# Fitting a Helical Minibinder to a Transcriptional Regulator

The binding site on this transcriptional regulator poses a problem of mixed chemistry. Its helices display aliphatic and aromatic side chains alongside glutamates and lysines. A binder has to shield the greasy surfaces from water while leaving each charged group either solvated or paired.

Target sequence: MEKLTIQEEEVMLYIWSIGDCFVKEIVSKFPDPKPPYTTVASIVNNLKRKGYVAAQRFGNTYQYTPLIKQSEYKRTFMGGVVQNYFANSYKEMVSFFAKEQKISADDLKDIINLIEKGKEK

Starting minibinder, 92 residues long: MSEEVREALKKDDLTPEEYGKLIWLSFKAEDYDLLKEVMKVSYERFGDDEKFKEVLIDAGFDISHDIRKTGKYSDKQRAFFFALAAFLLALQ

Predicted structure:
């Protein structure tokens, strides 16, 4: 599953909320001021190229259909975040929070215990 | 907002989806002790439930998405860290 930029992800989230849709409908989901049609169309073409949507011709335009379920995307995304934090950066992140005094030592112990308990199951 | 979540948390008939909403509301309220409490209570009730695992993934994604859009690190990093911990536990 190819990674999305934050802009691509935002558009794809709108597409999942609509389902089968046209670029005009996606533009309508944005808050004012709305982005140009051509900007959104370019992003949707990237999503098509990355395998997230399929296009079907409807007259002079295209209807787009999600090819990947939102739940599967979210699961894959969060799996990558967890892997990075707990396999590669966990100690660094915990040290950062303790140094910044944003999490108490007891909070850190509770979190670590929950993580270790979950791994054993 | 925080008071409403604390009152809701006292109920013993919340669904997995309702706990997910409370996690998100606690994050938006920036009441991270409450977020921790909601995650602990919900895990105790639904830790082995497959639907709840999906709820945790969804909540963790929403928190991560908001952090990436806003660029704030302090309180949201705490919530993100709790969401990751809950995500790990749910995926066991």
């Amino acid at each position: 599953m190819e990674k999305l930029t934050i802009q691509e992800e935002e558009v794809m989230l709108y597409i999942w909320s609509i389902g089968d849709c046209f670029v005009k409908e996606i533009v309508s989901k944005f808050p004012d001021p709305k982005p140009p049609y051509t900007t959104v169309a370019s992003i949707v073409n990237n999503l098509k190229r990355k395998g997230y949507v399929a296009a079907q011709r409807f007259g002079n335009t295209y209807q787009y259909t999600p090819l990947i379920k939102q739940s599967e995307y979210k699961r894959t995304f969060m799996g990558g975040v967890v892997q990075n934090y707990f396999a590669n950066s966990y100690k660094e992140m915990v040290s950062f929070f303790a140094k910044e005094q944003k999490i108490s030592a007891d909070d850190l112990k509770d979190i670590i215990n929950l993580i270790e308990k979950g791994k054993e199951k | 907002m925080s008071e409403e979540v604390r009152e809701a948390l006292k109920k013993d008939d919340l669904t997995p989806e309702e706990y997910g909403k409370l996690i998100w509301l606690s994050f938006k309220a920036e009441d991270y002790d409450l977020l921790k409490e909601v995650m602990k209570v919900s895990y105790e009730r639904f830790g082995d439930d497959e639907k709840f695992k999906e709820v945790l993934i969804d909540a963790g994604f929403d928190i991560s998405h908001d952090i990436r859009k806003t660029g704030k690190y302090s309180d949201k990093q705490r919530a993100f860290f709790f969401a990751l911990a809950a995500f790990l536990l749910a995926l066991q």

All structures and binding outcomes described here are computed predictions, and none comes from a laboratory measurement.

In the starting model, binder helix 4 lies against target residues from I6 to L13 and from Y73 to M78. Helix 3 forms salt bridges with target D107 and D110, and helix 5 touches target V82. Each trial mutates the running best, initially the starting design, and is compared with it. Mutations are always in the binder, and target residues are identified as such.

## Helix 4 and its neighbours

Trial 1 combines G60->I with Q77->S and scores below the starting design. G60, in helix 4, only grazes target M78, while Q77, in helix 5, has no lasting contact. The variant cannot be placed reliably on the target. A branched side chain may crowd the space beside the glycine, but its effect cannot be separated from the serine's.

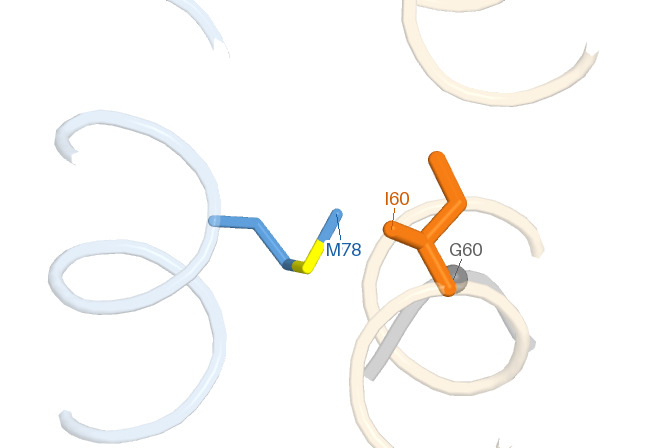
G60->I near target M78, with the variant overlaid on the earlier pose, the old side chain in gray, the new one in orange and the target residue in blue. Throughout, dashed lines are the polar contacts of just the one model drawn; only those that persist from model to model count as bonds in the text.

Trial 2, Y43->F with F61->V, scores far below the running best. Y43 in helix 3 has no regular partner, but F61 in helix 4 nestles among target E9, L13, Y73, K74, F77 and M78. Valine is probably too short to fill that pocket, and no dependable binding arrangement emerges.

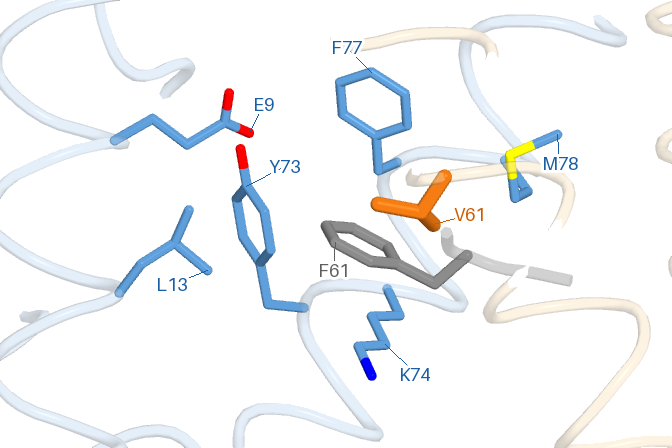
F61->V among target E9, L13, Y73, K74, F77 and M78.

Trial 3 makes Q77->M and F80->G and scores about level with the running best. Neither helix 5 position holds on to the target before or after. The binder shifts, bringing S64 against target F77 and F82 against target V81, while I57 leaves target M78 and L88 leaves target V82. These gains and losses may cancel. The starting design is kept.

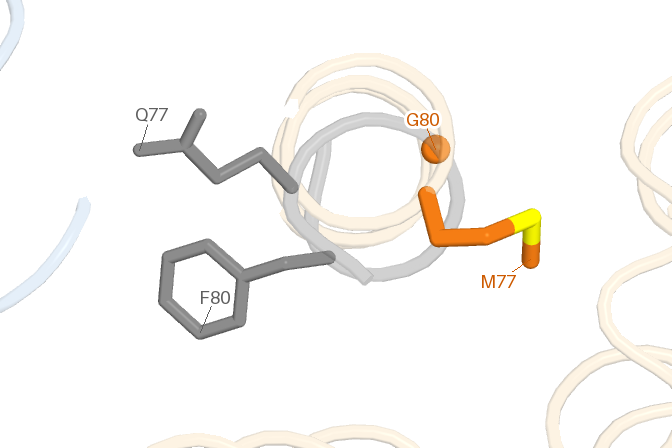
F80->G and Q77->M, with the old binder overlaid on the new pose and no target residue near enough to draw.

Trial 4 pairs H65->F with A86->F and scores above the running best. In helix 4, H65 hydrogen bonds to target E9; phenylalanine gives up that bond and lies against target I6, E9, E10 and L13. A nonpolar ring plausibly suits this patch, since even glutamate offers methylene groups beneath its charge. F86 in helix 5 finds no consistent partner, and I57 loses target M78. The contacts point to F65, although the trial does not isolate it. Both mutations are carried forward.

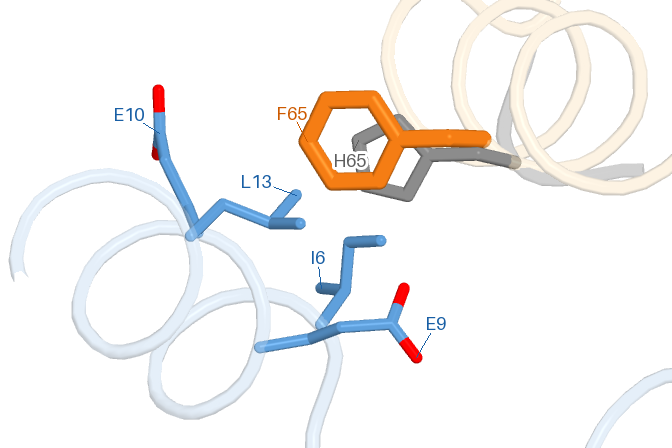
H65->F beside target I6, E9, E10 and L13.

## Charged and nonpolar positions on helices 3 to 5

In trial 5, K69->E and F86->L together score far below the running best. K69 in helix 4 forms a salt bridge with target E10, whereas F86 has no persistent contact. The variant's placement is uncertain, but setting one carboxylate near another is a likely liability.

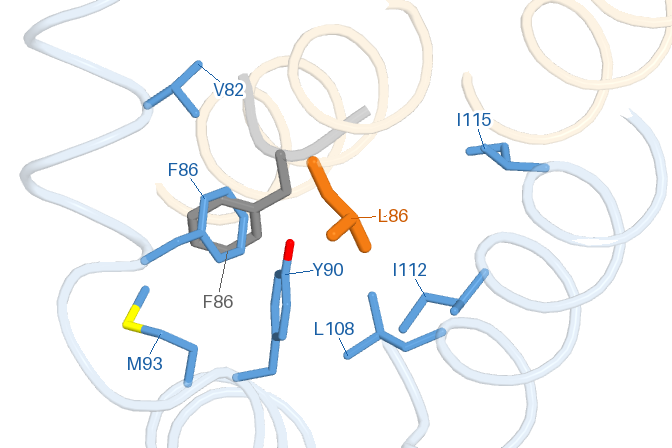
F86->L with surrounding target residues, including V82, F86, M93 and I115.

Trial 6 introduces F61->G and D75->W and also scores far below. Glycine removes the ring that sits between target L13, F77 and M78, and its flexibility tends to destabilize helices. D75 in helix 5 has no stable contact to lose. No trustworthy complex is predicted, so the emptied pocket remains an inferred cause.

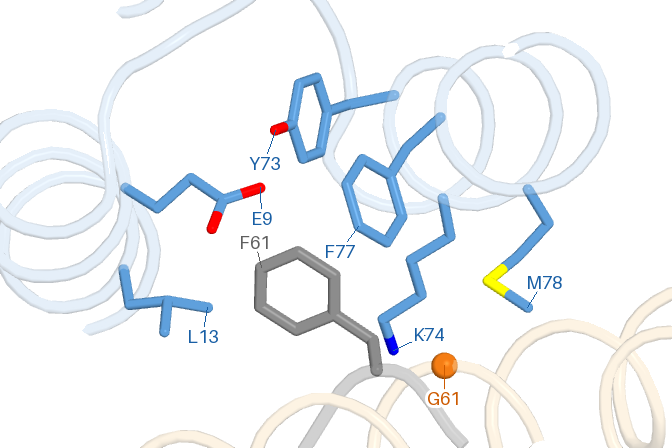
F61->G among target E9, L13, Y73, K74, F77 and M78.

With L34->I and A90->L, trial 7 scores roughly the same as the running best. Position 34 in helix 3 stays out of the interface. In helix 5, the longer L90 reaches target I115, and as the binder resettles, I57 meets target M78 and L89 meets target F86. The contacts do not explain why this extra packing brings no benefit. Neither mutation is kept.

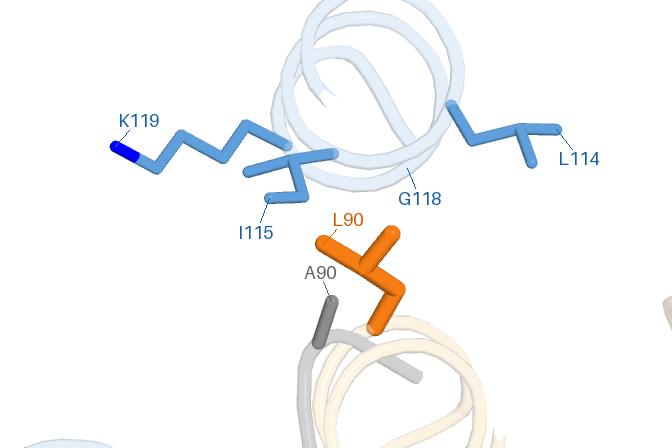
A90->L near target L114, I115, G118 and K119.

Trial 8 brings together K36->V, D58->P and F61->N and scores far below the running best. Valine cannot keep the salt bridge from K36 in helix 3 to target D107, nor proline the one from D58 to target K74. Proline may also distort helix 4, and asparagine offers a small polar amide to a largely greasy pocket. Any of these could explain why the model finds no clear fit.

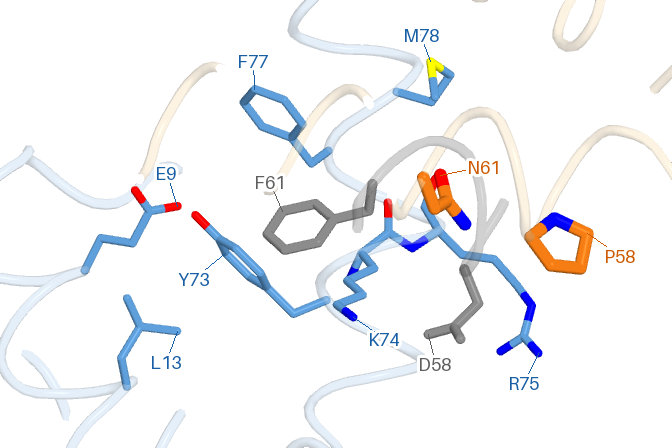
F61->N and D58->P with target residues including L13, Y73, K74, F77 and M78.

Trial 9, K69->E with D75->K, scores far below the running best. Here the complex can still be read: the salt bridge to target E10 disappears, E69 finds no replacement, and position 75 remains without a partner. Taken with trial 5, this suggests that a negative charge at position 69 is poorly tolerated, although both trials carry a second mutation.

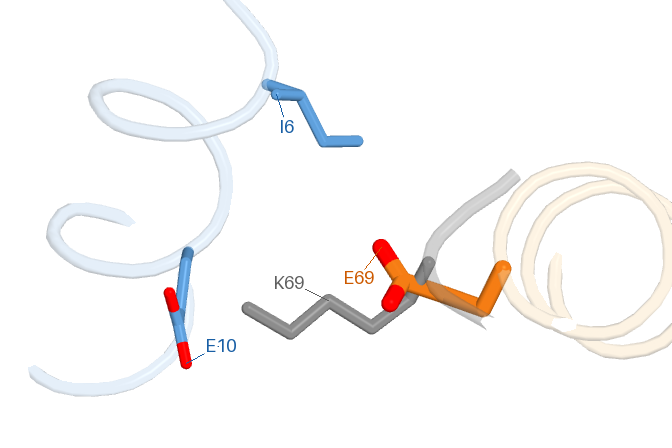
K69->E beside target I6 and E10.

Trial 10 makes R68->M and L89->E, and the pair scores far below the running best. R68 in helix 4 does two jobs, resting against target I6 and F77 while pairing its charge with target E9. Methionine could imitate only the first. L89 has no firm contact, but glutamate there adds charge to a nonpolar stretch of helix 5. The variant's position on the target is unresolved.

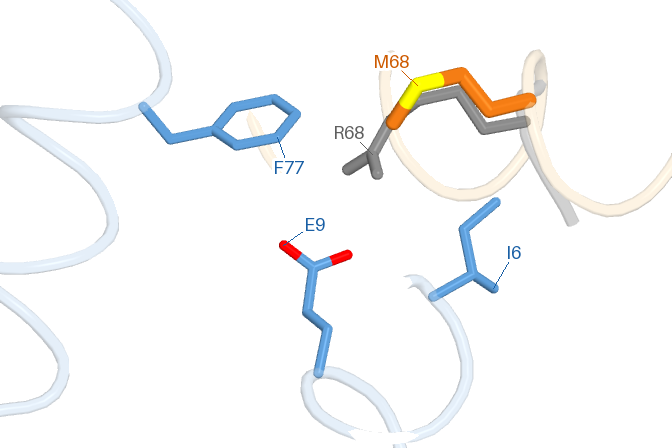
R68->M beside target I6, E9 and F77.

The combination in trial 11, R68->F, F81->W and A83->V, likewise scores far below. Phenylalanine cannot replace arginine's salt bridge to target E9 either. F81 and A83 in helix 5 have no regular target partners, though enlarging them could create crowding. Without a reliable model of the complex, these explanations stay open.

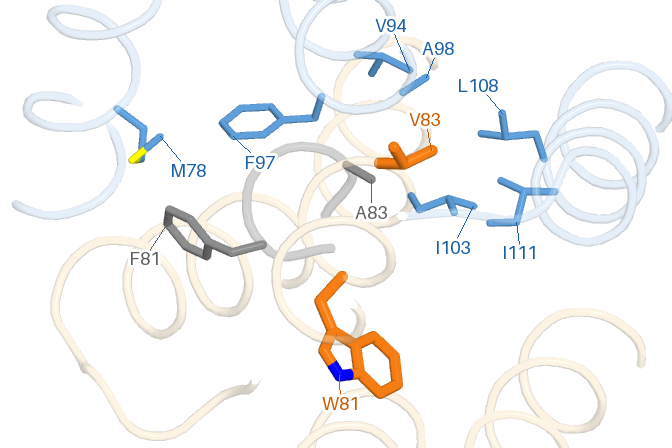
F81->W and A83->V with target residues including M78, F97, I103 and I111.

## Helix 5 and the adjoining face of helix 4

Trial 12 combines D58->S, F80->M and F82->K and scores above the running best. S58 replaces the salt bridge to target K74 with a hydrogen bond, and position 80 remains unengaged. K82, unlike the phenylalanine before it, lies against target Y85; lysine's long hydrocarbon stem can cover a ring while its charge stays in water. The binder also moves, bringing F81 against target V81 and Y85 and restoring I57's contact with target M78. Closer engagement of helix 5 may explain the gain, but no single mutation can be credited. All three are carried forward.

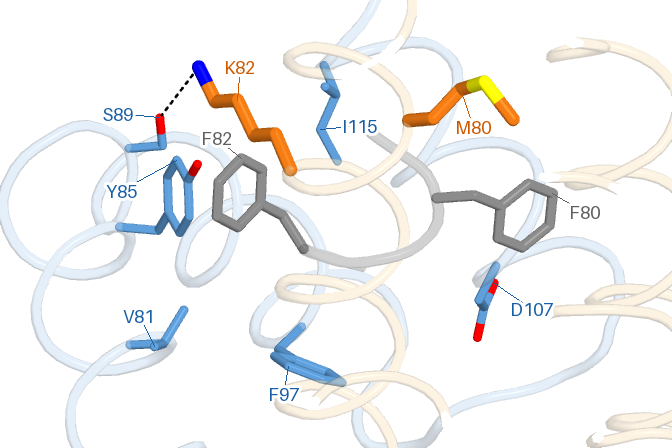
F82->K and F80->M with target residues including V81, Y85, S89 and F97.

Trial 13, F81->I with F86->L, scores below this running best. F81 spans target M78, V81 and Y85, whereas isoleucine only brushes target Y85. Position 86 trades target S89 and I115 for target M93. The repositioned binder adds contacts from Y32 to target F96 and from L89 to target I115, plus a salt bridge from K36 to target E100. These apparently do not make up for the broad surfaces of the lost rings.

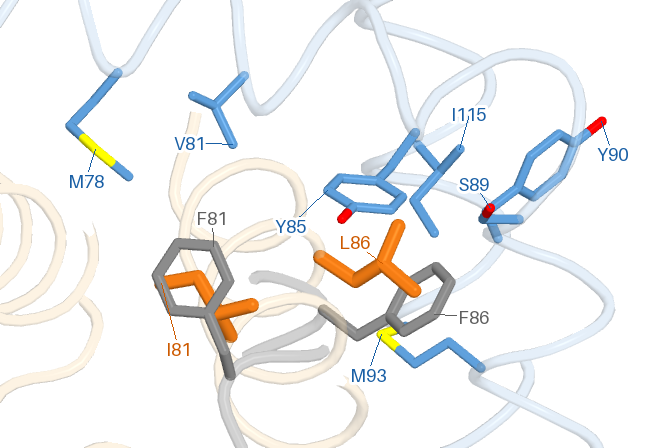
F86->L and F81->I with target residues including M78, V81, Y85, M93 and I115.

In trial 14, F61->Y and R68->W score far below the running best. Tyrosine keeps the ring at position 61 but adds a hydroxyl that needs both room and a polar partner. Tryptophan removes the charge that pairs with target E9. Either could be responsible, and the prediction settles on no convincing arrangement.

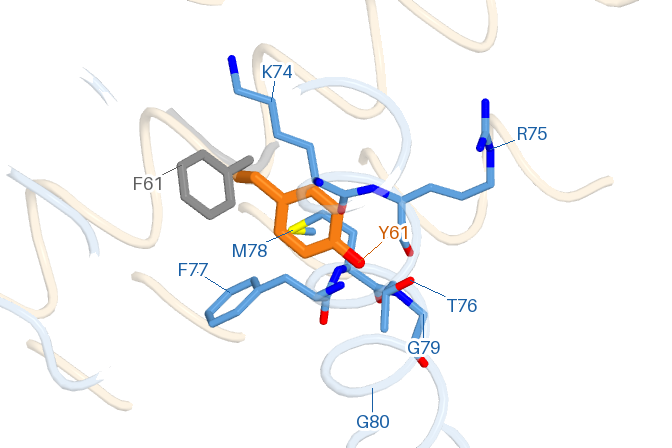
F61->Y, with the variant overlaid on the earlier pose, near target residues K74 through G80.

Trial 15 introduces E44->Y, A83->E and A85->D and scores far below the running best. E44 in helix 3 has no sustained contact, but in helix 5, A83 skims target I115 and A85 rests against target Y85. The variant cannot be positioned with confidence. Carboxylates are costly to strip of water, which probably makes them poor partners for these surfaces.

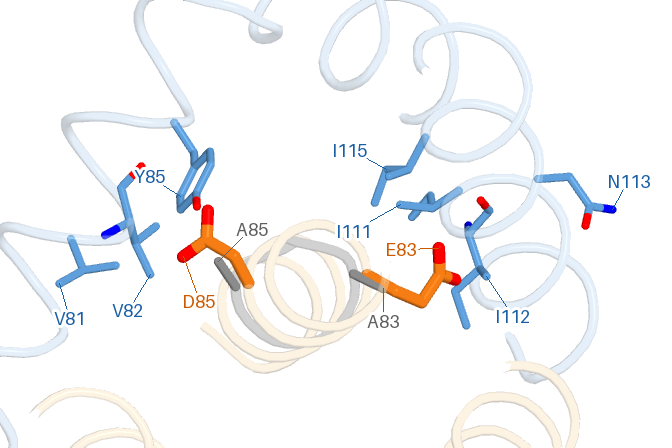
A85->D and A83->E, with the variant overlaid on the earlier pose, near target residues including V81, V82, Y85 and I115.

Trial 16 applies I57->L, F61->Q and D62->Q, and it too scores far below. All three alter helix 4 around target K74. Leucine reshapes a side chain that also touches target R75 and M78, Q61 replaces the pocket's ring with an amide, and Q62 gives up a salt bridge. No credible complex results, in keeping with every other variant that replaces F61.

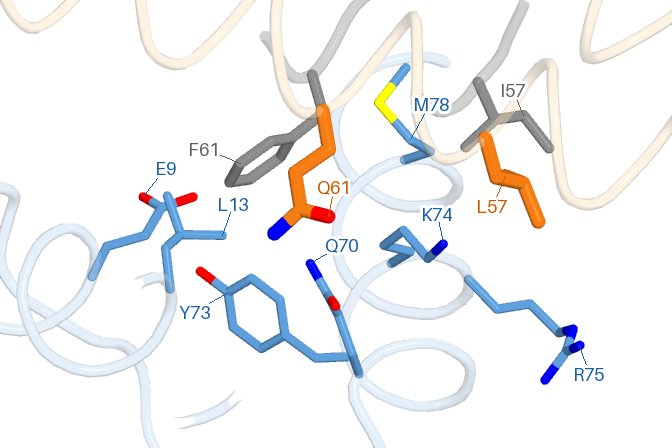
F61->Q and I57->L with target residues including L13, Y73, K74, R75 and M78.

Trial 17 pairs F65->H with K82->R and scores below the running best. Histidine regains the hydrogen bond to target E9 and still touches target E10 and L13, but loses target I6. R82 keeps target Y85 and adds target F96. As the binder shifts, its F86 meets target F86 and F97, while A85 leaves target Y85. Read with trial 4, this suggests that nonpolar coverage at position 65 is worth more than the hydrogen bond, though arginine may also contribute.

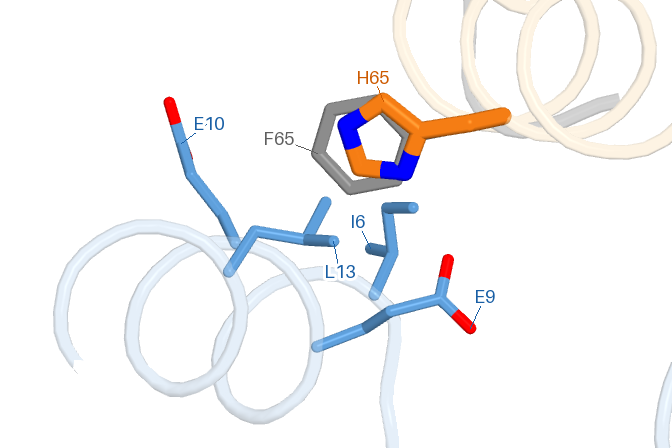
F65->H beside target I6, E9, E10 and L13.

Trial 18, L56->M with A85->L, scores above the running best. Position 56 in helix 4 has no lasting contact in either form. Alanine at position 85 touches target Y85, and leucine extends to target V81 as well, plausibly filling the nonpolar space better. The binder resettles, and helix 3 gains packing from Y32, K36 and Y43 to target I103, D107 and L114, respectively. Meanwhile F81 loses target M78 and V81, and E54 loses a salt bridge to target R75. Both mutations are carried forward, with their separate effects unknown.

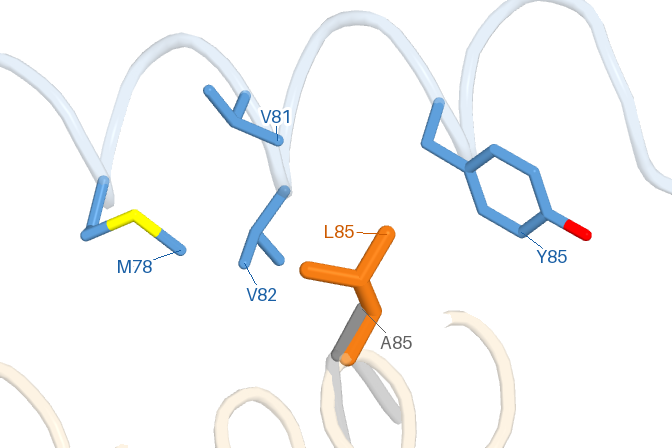
A85->L, with the old binder overlaid on the new pose, beside target M78, V81, V82 and Y85.

Trial 19 makes D62->N, F65->H and L85->A and scores below the running best. N62 reduces the salt bridge with target K74 to a hydrogen bond, H65 again exchanges target I6 for a hydrogen bond to target E9, and A85 no longer reaches target V81. F81 recovers target M78 and V81, but K36 loses its packing against target D107, and A90 leaves target L114. The result fits a preference for larger nonpolar groups at positions 65 and 85 without isolating either. The mutations are not kept.

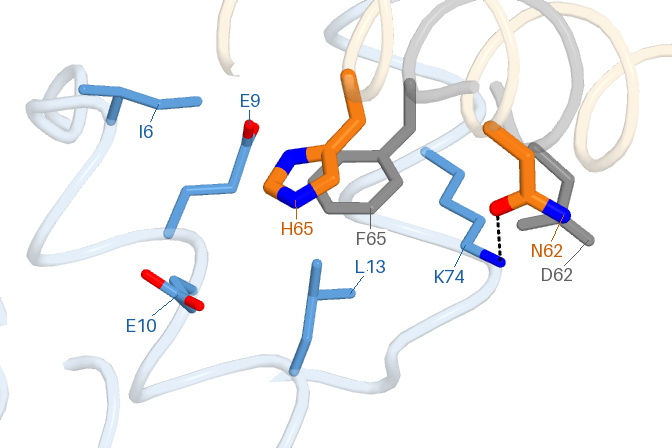
F65->H and D62->N beside target I6, E9, E10, L13 and K74.

## The whole interface

The overall best design comes from trial 18. It carries L56->M, D58->S, H65->F, F80->M, F82->K, A85->L and A86->F, scores far above the starting design, and has a confidently predicted interface.

Final sequence: MSEEVREALKKDDLTPEEYGKLIWLSFKAEDYDLLKEVMKVSYERFGDDEKFKEVMISAGFDISFDIRKTGKYSDKQRAMFKALLFFLLALQ

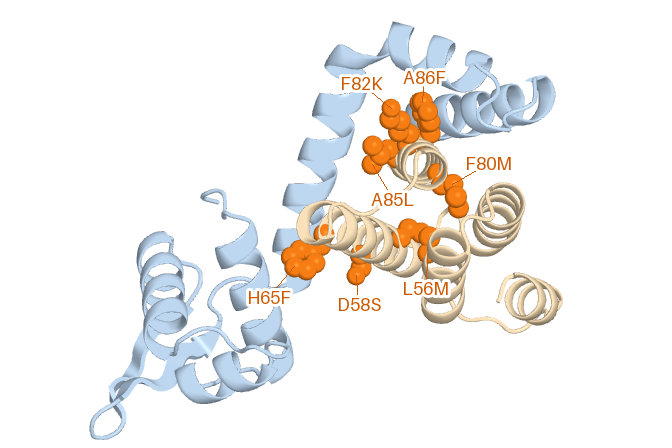
The final complex, with the target in pale blue, the binder in pale orange and side chains that differ from the start as orange spheres.

On helix 4, the predictions favor phenylalanines bordered by complementary charges. F61 fills the pocket lined by target L13, Y73, F77 and M78, while F65 covers target I6, E10 and L13. Around them, D62, R68 and K69 pair with target K74, E9 and E10, respectively. A neutral hydrogen bonding side chain appears sufficient at position 58.

On helix 5, they favor a broad nonpolar face. L85 meets target V81 and Y85, L88 and L89 cover target V82, and K82 lies against target Y85 and F96. Binder F86, which has no consistent partner when first introduced, ends up among target F86, M93, F97, I111 and I115. Helix 3 extends the interface, with Y32 against target I103, Y43 against target L114 and K117, and K36 paired with target D107.

Because every trial changes several residues, the firmest warnings are those that recur. The predictions disfavor variants that replace F61, remove the charge of R68, reverse that of K69 or return position 65 to histidine. More tentatively, they favor keeping the rings at positions 81 and 86 and keeping acidic side chains off the nonpolar face of helix 5.